# Tuning a nanobody against baculoviral IAP repeat-containing protein 5

The target was baculoviral IAP repeat-containing protein 5 from bees (Anthophila). Its binding site consisted of a short strand, the surrounding loops rich in acidic residues, and part of a helix.

Target sequence: MDLLPEHDSMFWKIGRLKTFEDWPFQSSDNSCNPEKMAAAGFFAVGGKEEPDLVECFICSKQLDGWDPDDDPWDEHVKHHSECFFISLGKPDETSWTVYELFDLFKKYAIKECTRKLNKAIAKAKEESIRLVHEIPHIYKGLRKNSKYQS

Starting nanobody: EVQLVESGGGVVQPGGSLRLSCAASGFTISLKRMYWYRQAAGIERELIAAITLAGDTTYVDSVKGRFTISRDNSENTMYLQMNSLRAEDTGLYYCARQRAREYGGPLNDDGYVSWGQGTLVTVSS

Folding the sequences together gives this model.
């Protein structure tokens, strides 16, 4: 059984790095370049409409409004110093102990499971609302649509 | 360091036009969410127009179709073209930039948005 996250997931720096195609600060001269953003735990979530919007893979903190001179690690500390990834203080994945790796993976897995569950619940609610509106149409004589129900 | 200087305000007759400028220094305007606000006498400052990094624009209903926000990245300057001016448009006009990095912060808070000094627009009948 492989317990490790897939290599292209947001858990790994290389997976996060791939999300920065539309990132505004691509130059290596920028302190907030994609490499440093990914090393600080961020991945891009805003698409073309919000190209500087990022999220942490552990604490889910969302930040935007970046300046090219911003240090992503320092900004992450400033905005959520209690983040488990930040409190660990090891941006280099190769320096993680086995315990640190599994603690991070547990937090990441809970986050991902919660996100997927919330998405499924939202979809189920949309289907339920649509079905409730369709039932009167199935029984055409039962649809007594009131013109006013203040 | 960071400065926003509004200009282009003045006195104009109803139906007239003005173009406001916001010269920015200390940062690059194309890399920030930028805003125009106005404040009439005795009324709270109101957000009227916004432009995102991608150049997408939004407006409050009272100015939509009459006002156009734009920017010239080479001059690091944002503009507000105001057409079909009405007496209700009289007020102090501020340009503003996003200040806080935290997504979804309140736009009327000094901790989250920085304003310039403002430029006065008077629409006199």
């Amino acid at each position: 059984m492989d317990l490790l996250p897939e290599h292209d997931s947001m858990f790994w720096k290389i997976g996060r790095l791939k999300t920065f195609e539309d990132w505004p600060f691509q130059s290596s001269d920028n302190s907030c370049n994609p490499e440093k953003m990914a090393a600080a735990g961020f991945f891009a979530v805003g698409g073309k409409e919000e190209p500087d919007l990022v999220e942490c893979f552990i604490c889910s903190k969302q930040l935007d409004g970046w300046d090219p001179d911003d240090d992503p690690w320092d900004e992450h500390v400033k905005h959520h110093s209690e983040c488990f990834f930040i409190s660990l203080g090891k941006p280099d994945e190769t320096s993680w102990t086995v315990y640190e790796l599994f603690d991070l993976f547990k937090k990441y897995a809970i986050k991902e499971c919660t996100r997927k569950l919330n998405k499924a619940i939202a979809k189920a609610k949309e289907e339920s609302i649509r079905l409730v509106h369709e039932i009167p149409h199935i029984y055409k004589g039962l649809r007594k649509n009131s013109k006013y129900q203040s | 360091e960071v400065q926003l200087v509004e200009s282009g305000g003045g006195v104009v007759q109803p139906g007239g036009s003005l173009r406001l400028s916001c010269a920015a220094s200390g940062f690059t305007i194309s890399l920030k969410r930028m805003y125009w606000y106005r404040q009439a006498a005795g009324i709270e400052r109101e957000l009227i127009a916004a432009i995102t990094l991608a150049g997408d624009t939004t407006y409050v209903d009272s100015v939509k179709g009459r006002f156009t926000i734009s920017r010239d990245n080479s001059e690091n300057t944002m503009y507000l073209q105001m057409n079909s001016l009405r007496a209700e448009d009289t007020g102090l006009y501020y340009c503003a930039r996003q200040r806080a990095r935290e997504y979804g912060g309140p736009l009327n808070d000094d901790g989250y948005v920085s304003w310039g000094q403002g430029t006065l627009v008077t629409v006199s009948s």

All structures and outcomes described here were computed, not measured. Residues are numbered sequentially along each chain, not by an antibody scheme.

At the start, the nanobody's CDR3 loop paired with the target's backbone at Gln62 and Asp64, while CDR1 supplied salt bridges. Each step mutated the template, meaning the best design so far.

## Step 1: Methionine in place of Gln98, valine in place of Tyr103

With methionine at 98 and valine at 103, predicted binding weakened. Gln98 had hydrogen-bonded to target Asp64, and Tyr103 had rested against target Leu53 and Gln62. Either contact may have suffered, but the variant could not be placed reliably. The template stayed.

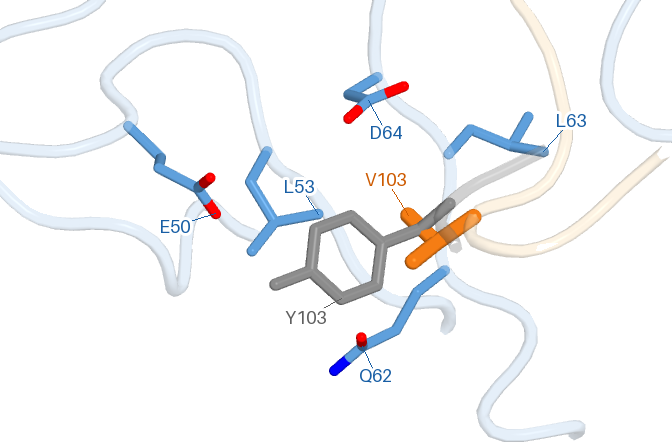
Valine in place of Tyr103, with the old side chain gray, the new one orange, and target residues including Leu53 and Gln62 blue. Throughout, dashed lines are the polar contacts of just the one model drawn; some don't hold up in repeat predictions, and the text doesn't count them.

## Step 2: Glutamate in place of Thr52

Glutamate at 52 came out about level with the template in the predictions. Thr52 had made no consistent contact, so there was perhaps little to lose. The variant's placement was uncertain, and it was not kept.

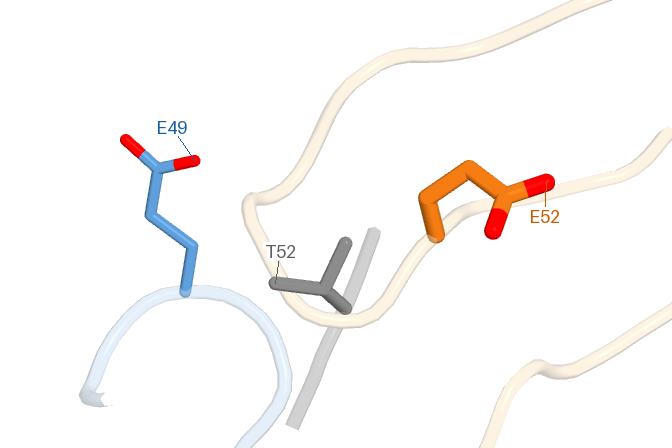
Glutamate in place of Thr52, with target Glu49.

## Step 3: Serine in place of Lys32, tyrosine in place of Arg101

As modelled, serine at 32 with tyrosine at 101 appeared to compromise binding. Lys32 had formed a salt bridge with target Asp67, and Arg101 a backbone hydrogen bond with target Asp64. Serine cannot supply that bridge, though without a dependable structure the cause remained open. Both mutations were dropped.

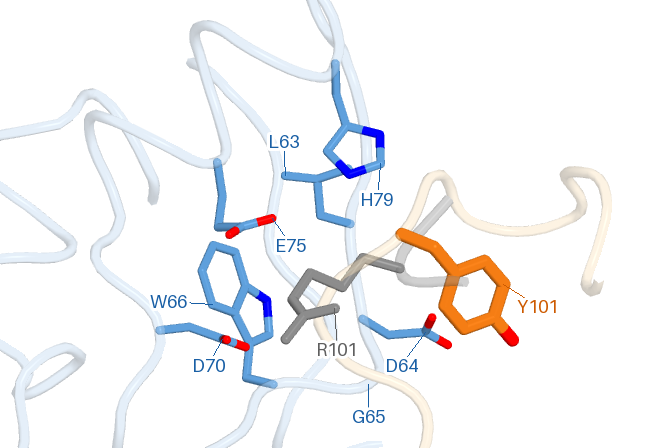
Tyrosine in place of Arg101, with target Asp64, Gly65 and Trp66.

## Step 4: Lysine in place of Arg33

For the Lys33 variant, predicted affinity rose sharply over the template. Arginine had bridged to target Glu50, Asp52 and Asp64. Lysine kept only the Asp64 bridge, while the binder's Ala100 gained contact with target Glu75.

Losing salt bridges does not readily explain such a gain. Possibly lysine's compact charged tip let the loops settle better than arginine's broad one. This variant became the template.

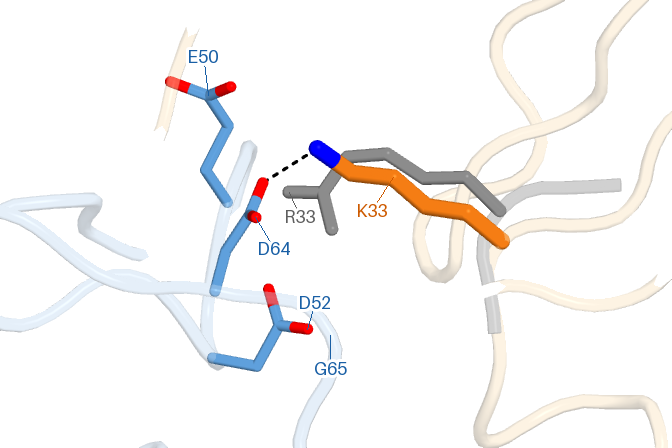
Lysine in place of Arg33, with target Glu50, Asp52 and Asp64.

## Step 5: Phenylalanine in place of Leu31

Compared with the template, the binder carrying phenylalanine at 31 showed a loss of predicted affinity. Leucine had leaned on target Phe25, and the new ring touched both Pro24 and Phe25. These contacts did not explain the loss, although a rigid ring may have fitted less comfortably. Leucine stayed.

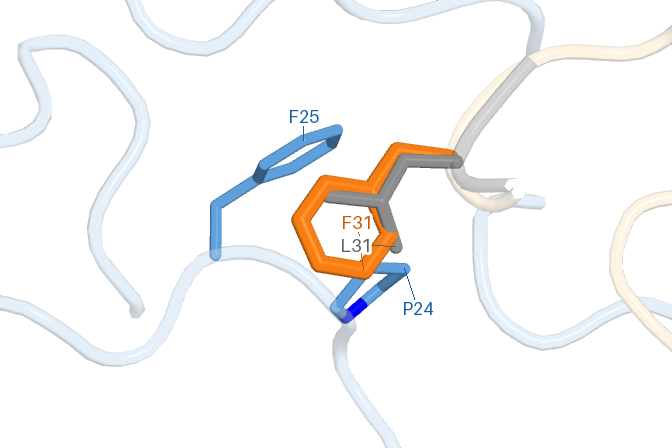
Phenylalanine in place of Leu31, with target Pro24 and Phe25.

## Step 6: Tyrosine in place of Leu53, serine in place of Arg99

All told, the variant with tyrosine at 53 and serine at 99 was predicted to bind far more weakly. The binder's Leu53 had covered target Pro51 and Asp52, whereas Arg99 had only grazed target Asp64 and Gly65. Tyrosine may have been too bulky, but no trustworthy complex emerged to show it. Neither mutation was kept.

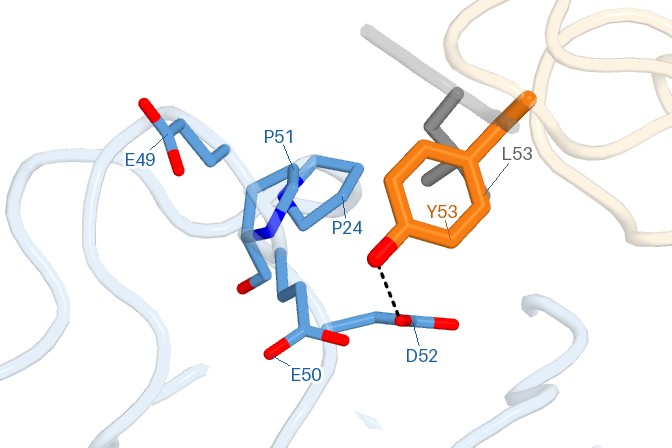
Tyrosine in place of the binder's Leu53, with target Pro24, Pro51 and Asp52.

## Step 7: Arginine in place of Asp56, leucine in place of Gln98

With arginine at 56 and leucine at 98, predicted binding improved. Asp56 had lacked a steady partner, and arginine just brushed target Glu49. Leucine gave up glutamine's hydrogen bond to target Asp64 but lay against Asp64 and Gly65, while the binder's Arg101 gained a salt bridge to that aspartate.

The charge reversal may have suited the acidic surface, and leucine may have freed the aspartate for a charged partner. Both mutations entered the template.

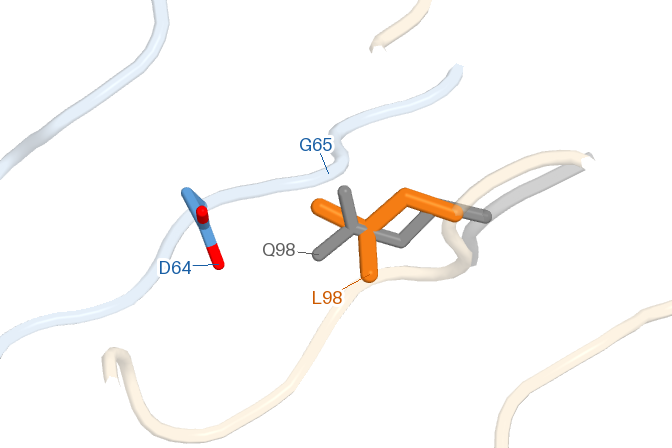
Leucine in place of Gln98, with target Asp64 and Gly65.

## Step 8: Tyrosine in place of Ala54, glutamine in place of Arg97

Tyrosine at 54 with glutamine at 97 came out far behind the template in predicted binding. Ala54 had sat against target Glu49, and Arg97 had paired with target Asp67. Crowding and lost charge were both plausible causes, but the new arrangement was unresolved. The pair was discarded.

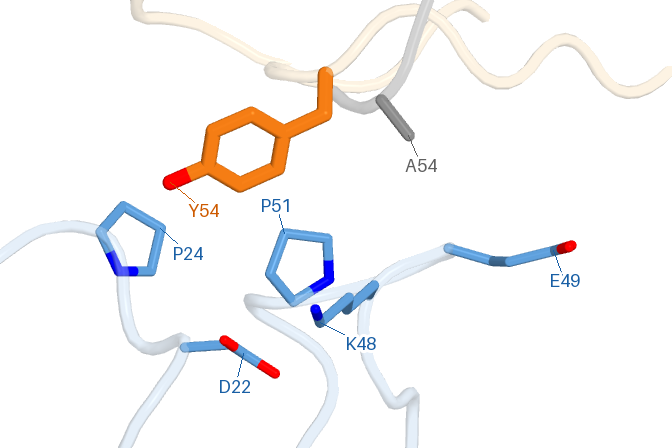
Tyrosine in place of Ala54, with target Lys48, Glu49 and Pro51.

## Step 9: Arginine in place of Lys32, leucine in place of Tyr103

In the calculations, arginine at 32 with leucine at 103 appeared to compromise binding severely. Lys32 had bonded to the target's backbone at Gly65 and Trp66 and bridged to its Asp67. Tyr103 had hydrogen-bonded to target Glu50 amid broad packing. The variant had no reliable binding geometry to reveal what was lost, and the template stood.

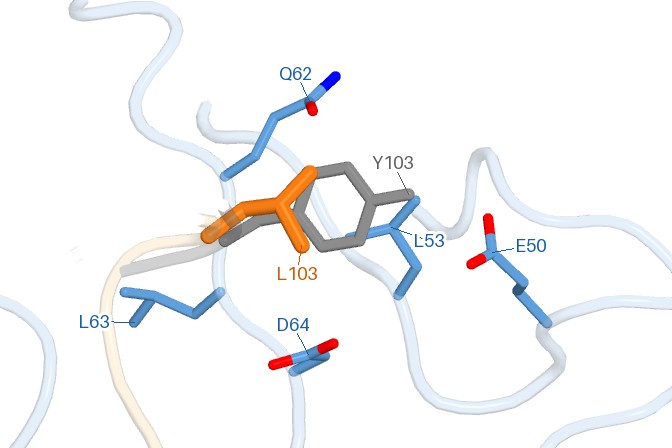
Leucine in place of Tyr103, with target Glu50, Leu53 and Gln62.

## Step 10: Isoleucine in place of Leu98, leucine in place of Tyr103

For the variant with isoleucine at 98 and leucine at 103, predicted affinity fell steeply. Isoleucine still touched target Gly65 but lost Asp64. Leu103 retained the backbone bond to target Gln62 and packing against target Leu53 and Gln62, but lost tyrosine's contacts with Glu50 and Asp64.

New contacts elsewhere, including binder Tyr112 against target His79, did not compensate. Tyrosine's ring and hydroxyl probably mattered, although it was never mutated alone. Both mutations were dropped.

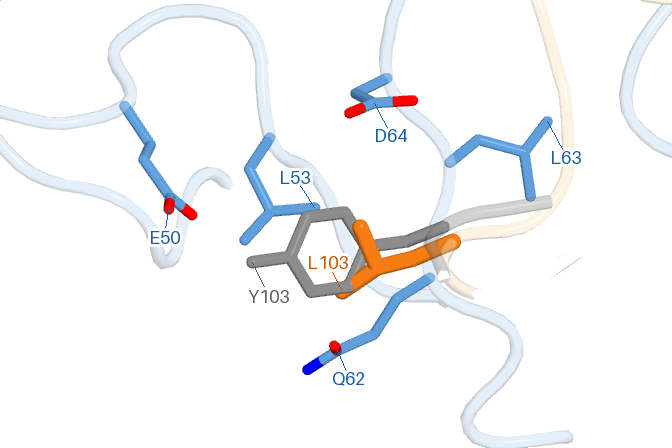
Leucine in place of Tyr103, with target Glu50, Gln62 and Asp64.

## Step 11: Tyrosine in place of Leu53, glycine in place of Ala54

Overall, the variant with tyrosine at 53 and glycine at 54 was expected to bind much more weakly. The binder's Leu53 had nestled against target Pro24, Pro51 and Asp52, and Ala54 against target Glu49. A larger ring or a looser backbone could have disturbed that fit, though the modelled complex was too uncertain to tell. The template was unchanged.

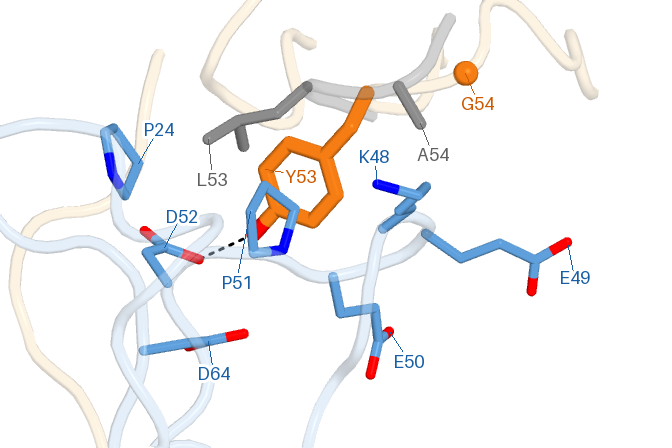
Tyrosine in place of the binder's Leu53 and glycine in place of Ala54, with target Glu49, Pro51 and Asp52.

## Step 12: Isoleucine in place of Leu53, leucine in place of Ala100

With isoleucine at 53 and leucine at 100, computed binding improved. Isoleucine held on to target Pro51 and Asp52 but no longer reached Pro24. Leu100 preserved alanine's backbone bond to target Gly65 and contact with Glu75, and added packing against Gly65 and Trp66. The binder's Lys33 also gained a bridge to target Glu50, and Arg101 settled against target Asp64.

Burying more surface at 100 was a plausible benefit, though the two mutations were not separated. Both joined the template.

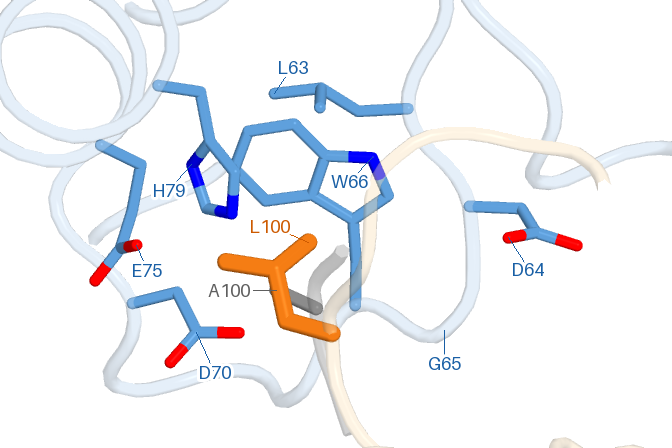
Leucine in place of Ala100, with target Gly65, Trp66 and Glu75.

## Step 13: Serine in place of Ala54

Serine at 54 was predicted to finish roughly level with the template. It kept alanine's contact with target Glu49 and added a hydrogen bond to it. Such a bond may merely replace one made with water, yielding little net benefit. Alanine stayed.

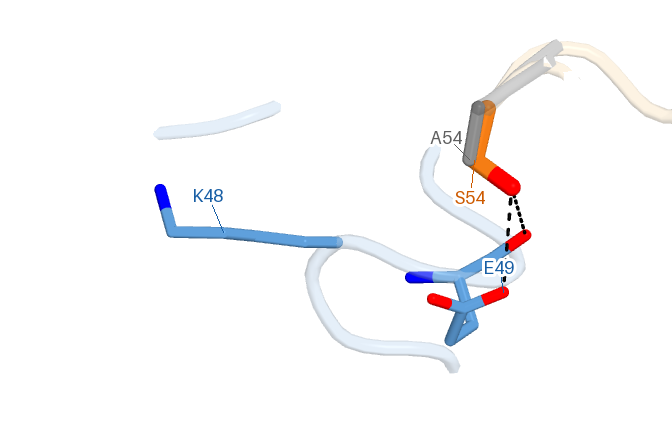
Serine in place of Ala54, with target Lys48 and Glu49.

## Step 14: Threonine in place of Glu102

As modelled, threonine at 102 appeared to be about neutral. It lay against target Lys61 as glutamate had, with a hydrogen bond replacing the salt bridge. This suggested that a polar partner sufficed there, even without a charge. The template retained glutamate.

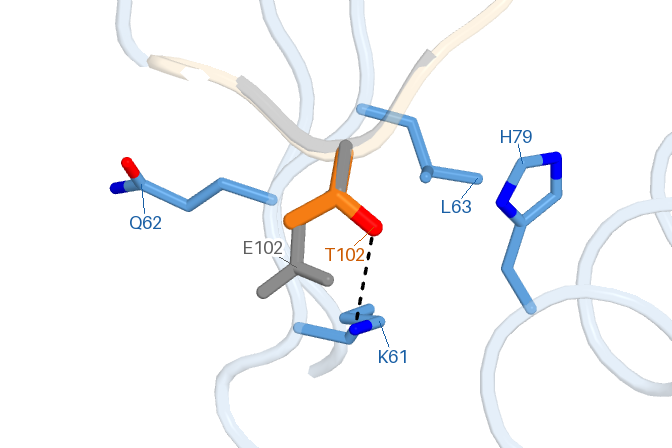
Threonine in place of Glu102, with target Lys61 and Gln62.

## Step 15: Lysine in place of Arg97, arginine in place of Leu100

Compared with the template, the binder carrying lysine at 97 and arginine at 100 showed a large loss of predicted affinity. Lys97 maintained the bridge to target Asp67. Arg100 kept leucine's contacts and added a bridge to target Glu75, but brought its charge close to target Lys78.

Repulsion, or the cost of partly burying a charge, may have outweighed the new bridge. Lys97 could also have contributed, and neither was kept.

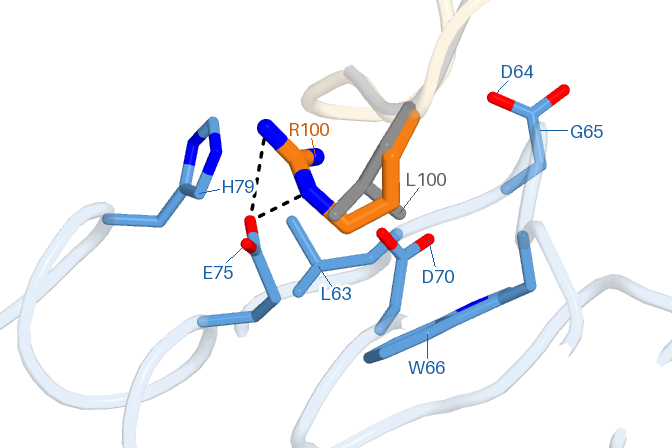
Arginine in place of Leu100, with target Trp66, Glu75 and His79.

## Step 16: Valine in place of Arg56, glutamine in place of Leu100

All told, the variant with valine at 56 and glutamine at 100 was predicted to bind more weakly. In this template Arg56 formed a salt bridge with target Glu49, which valine only skimmed. Gln100 retained leucine's contacts, reached target Asp70 and hydrogen-bonded to target His79. The lost bridge or the reduced hydrophobicity beside target Trp66 may have cost more than those additions gave. The template stood.

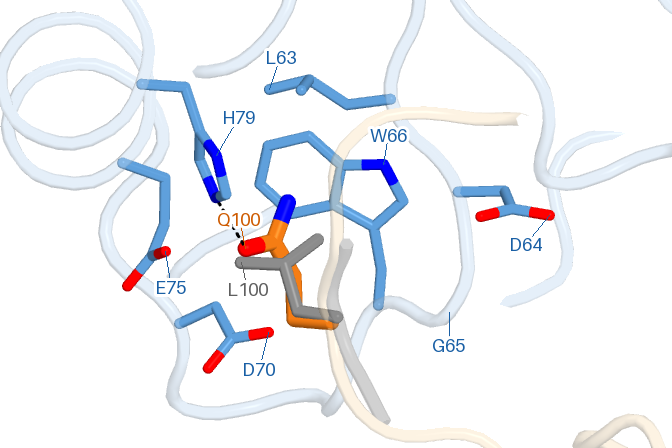
Glutamine in place of Leu100, with target Trp66, Asp70 and His79.

## Step 17: Tyrosine in place of Arg101, phenylalanine in place of Glu102

With tyrosine at 101 and phenylalanine at 102, predicted binding weakened greatly. Tyr101 kept the backbone bond to target Asp64 but lost arginine's salt bridge and packing. Phe102 touched target Lys61, Leu63 and His79 but gave up the bridge to Lys61.

The binder's Lys33 also lost its bridge to target Glu50, and Leu98 lost contact with target Asp64 and Gly65, suggesting a wider disturbance. Both mutations were discarded.

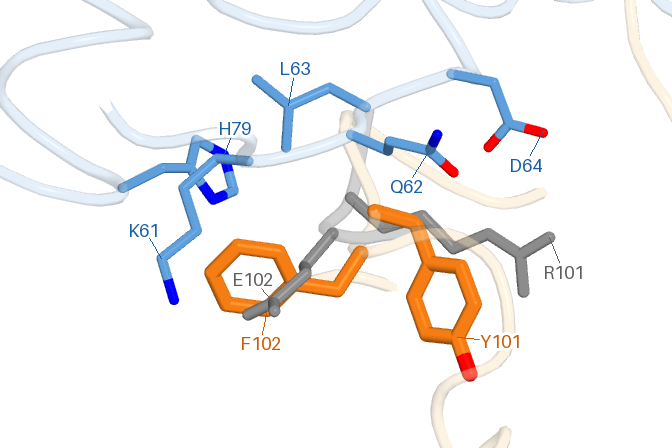
Tyrosine in place of Arg101 and phenylalanine in place of Glu102, with target Lys61, Leu63, Asp64 and His79.

## The resulting design

The best design was the template from step 12, carrying Lys33, Ile53, Arg56, Leu98 and Leu100. Its predicted binding was far better than the starting nanobody's, and its interface was modelled with confidence.

Final nanobody: EVQLVESGGGVVQPGGSLRLSCAASGFTISLKKMYWYRQAAGIERELIAAITIAGRTTYVDSVKGRFTISRDNSENTMYLQMNSLRAEDTGLYYCARLRLREYGGPLNDDGYVSWGQGTLVTVSS

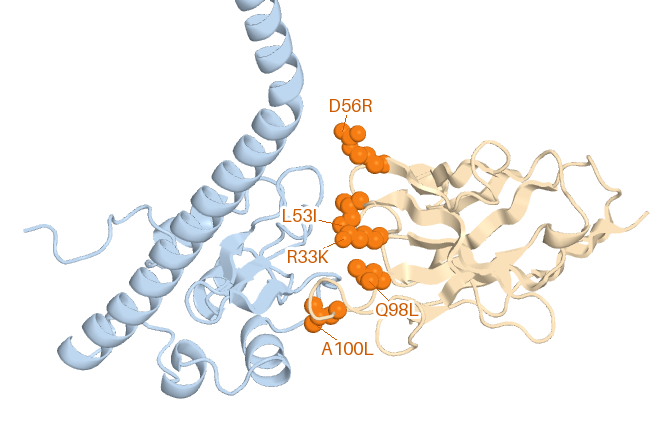
The final complex, with the target pale blue, the binder pale orange, and side chains that differ from the start as orange spheres.

## What this target wants from a binder

The predictions favored positive side chains facing the acidic loops: Lys32 and Arg97 at target Asp67, Lys33 at target Glu50 and Asp64, Arg101 at target Asp64, and Arg56 at target Glu49. Shape mattered as well as charge, since lysine in place of Arg33 was the one gain traced to a single mutation.

They also favored a CDR3 whose backbone paired with target Gln62, Asp64 and Gly65, supported by leucines at 98 and 100 and tyrosine at 103. Medium aliphatic side chains at binder positions 31 and 53 covered target Phe25 and Pro51. Position 54 accepted alanine or serine, and 102 glutamate or threonine.

The predictions disfavored phenylalanine at 31. On the less certain evidence of paired mutations, they also disfavored aromatic rings at 53, 54, 101 and 102, arginine or glutamine at 100, and replacing Lys32 or Tyr103. Extra contacts alone were no assurance of stronger predicted binding.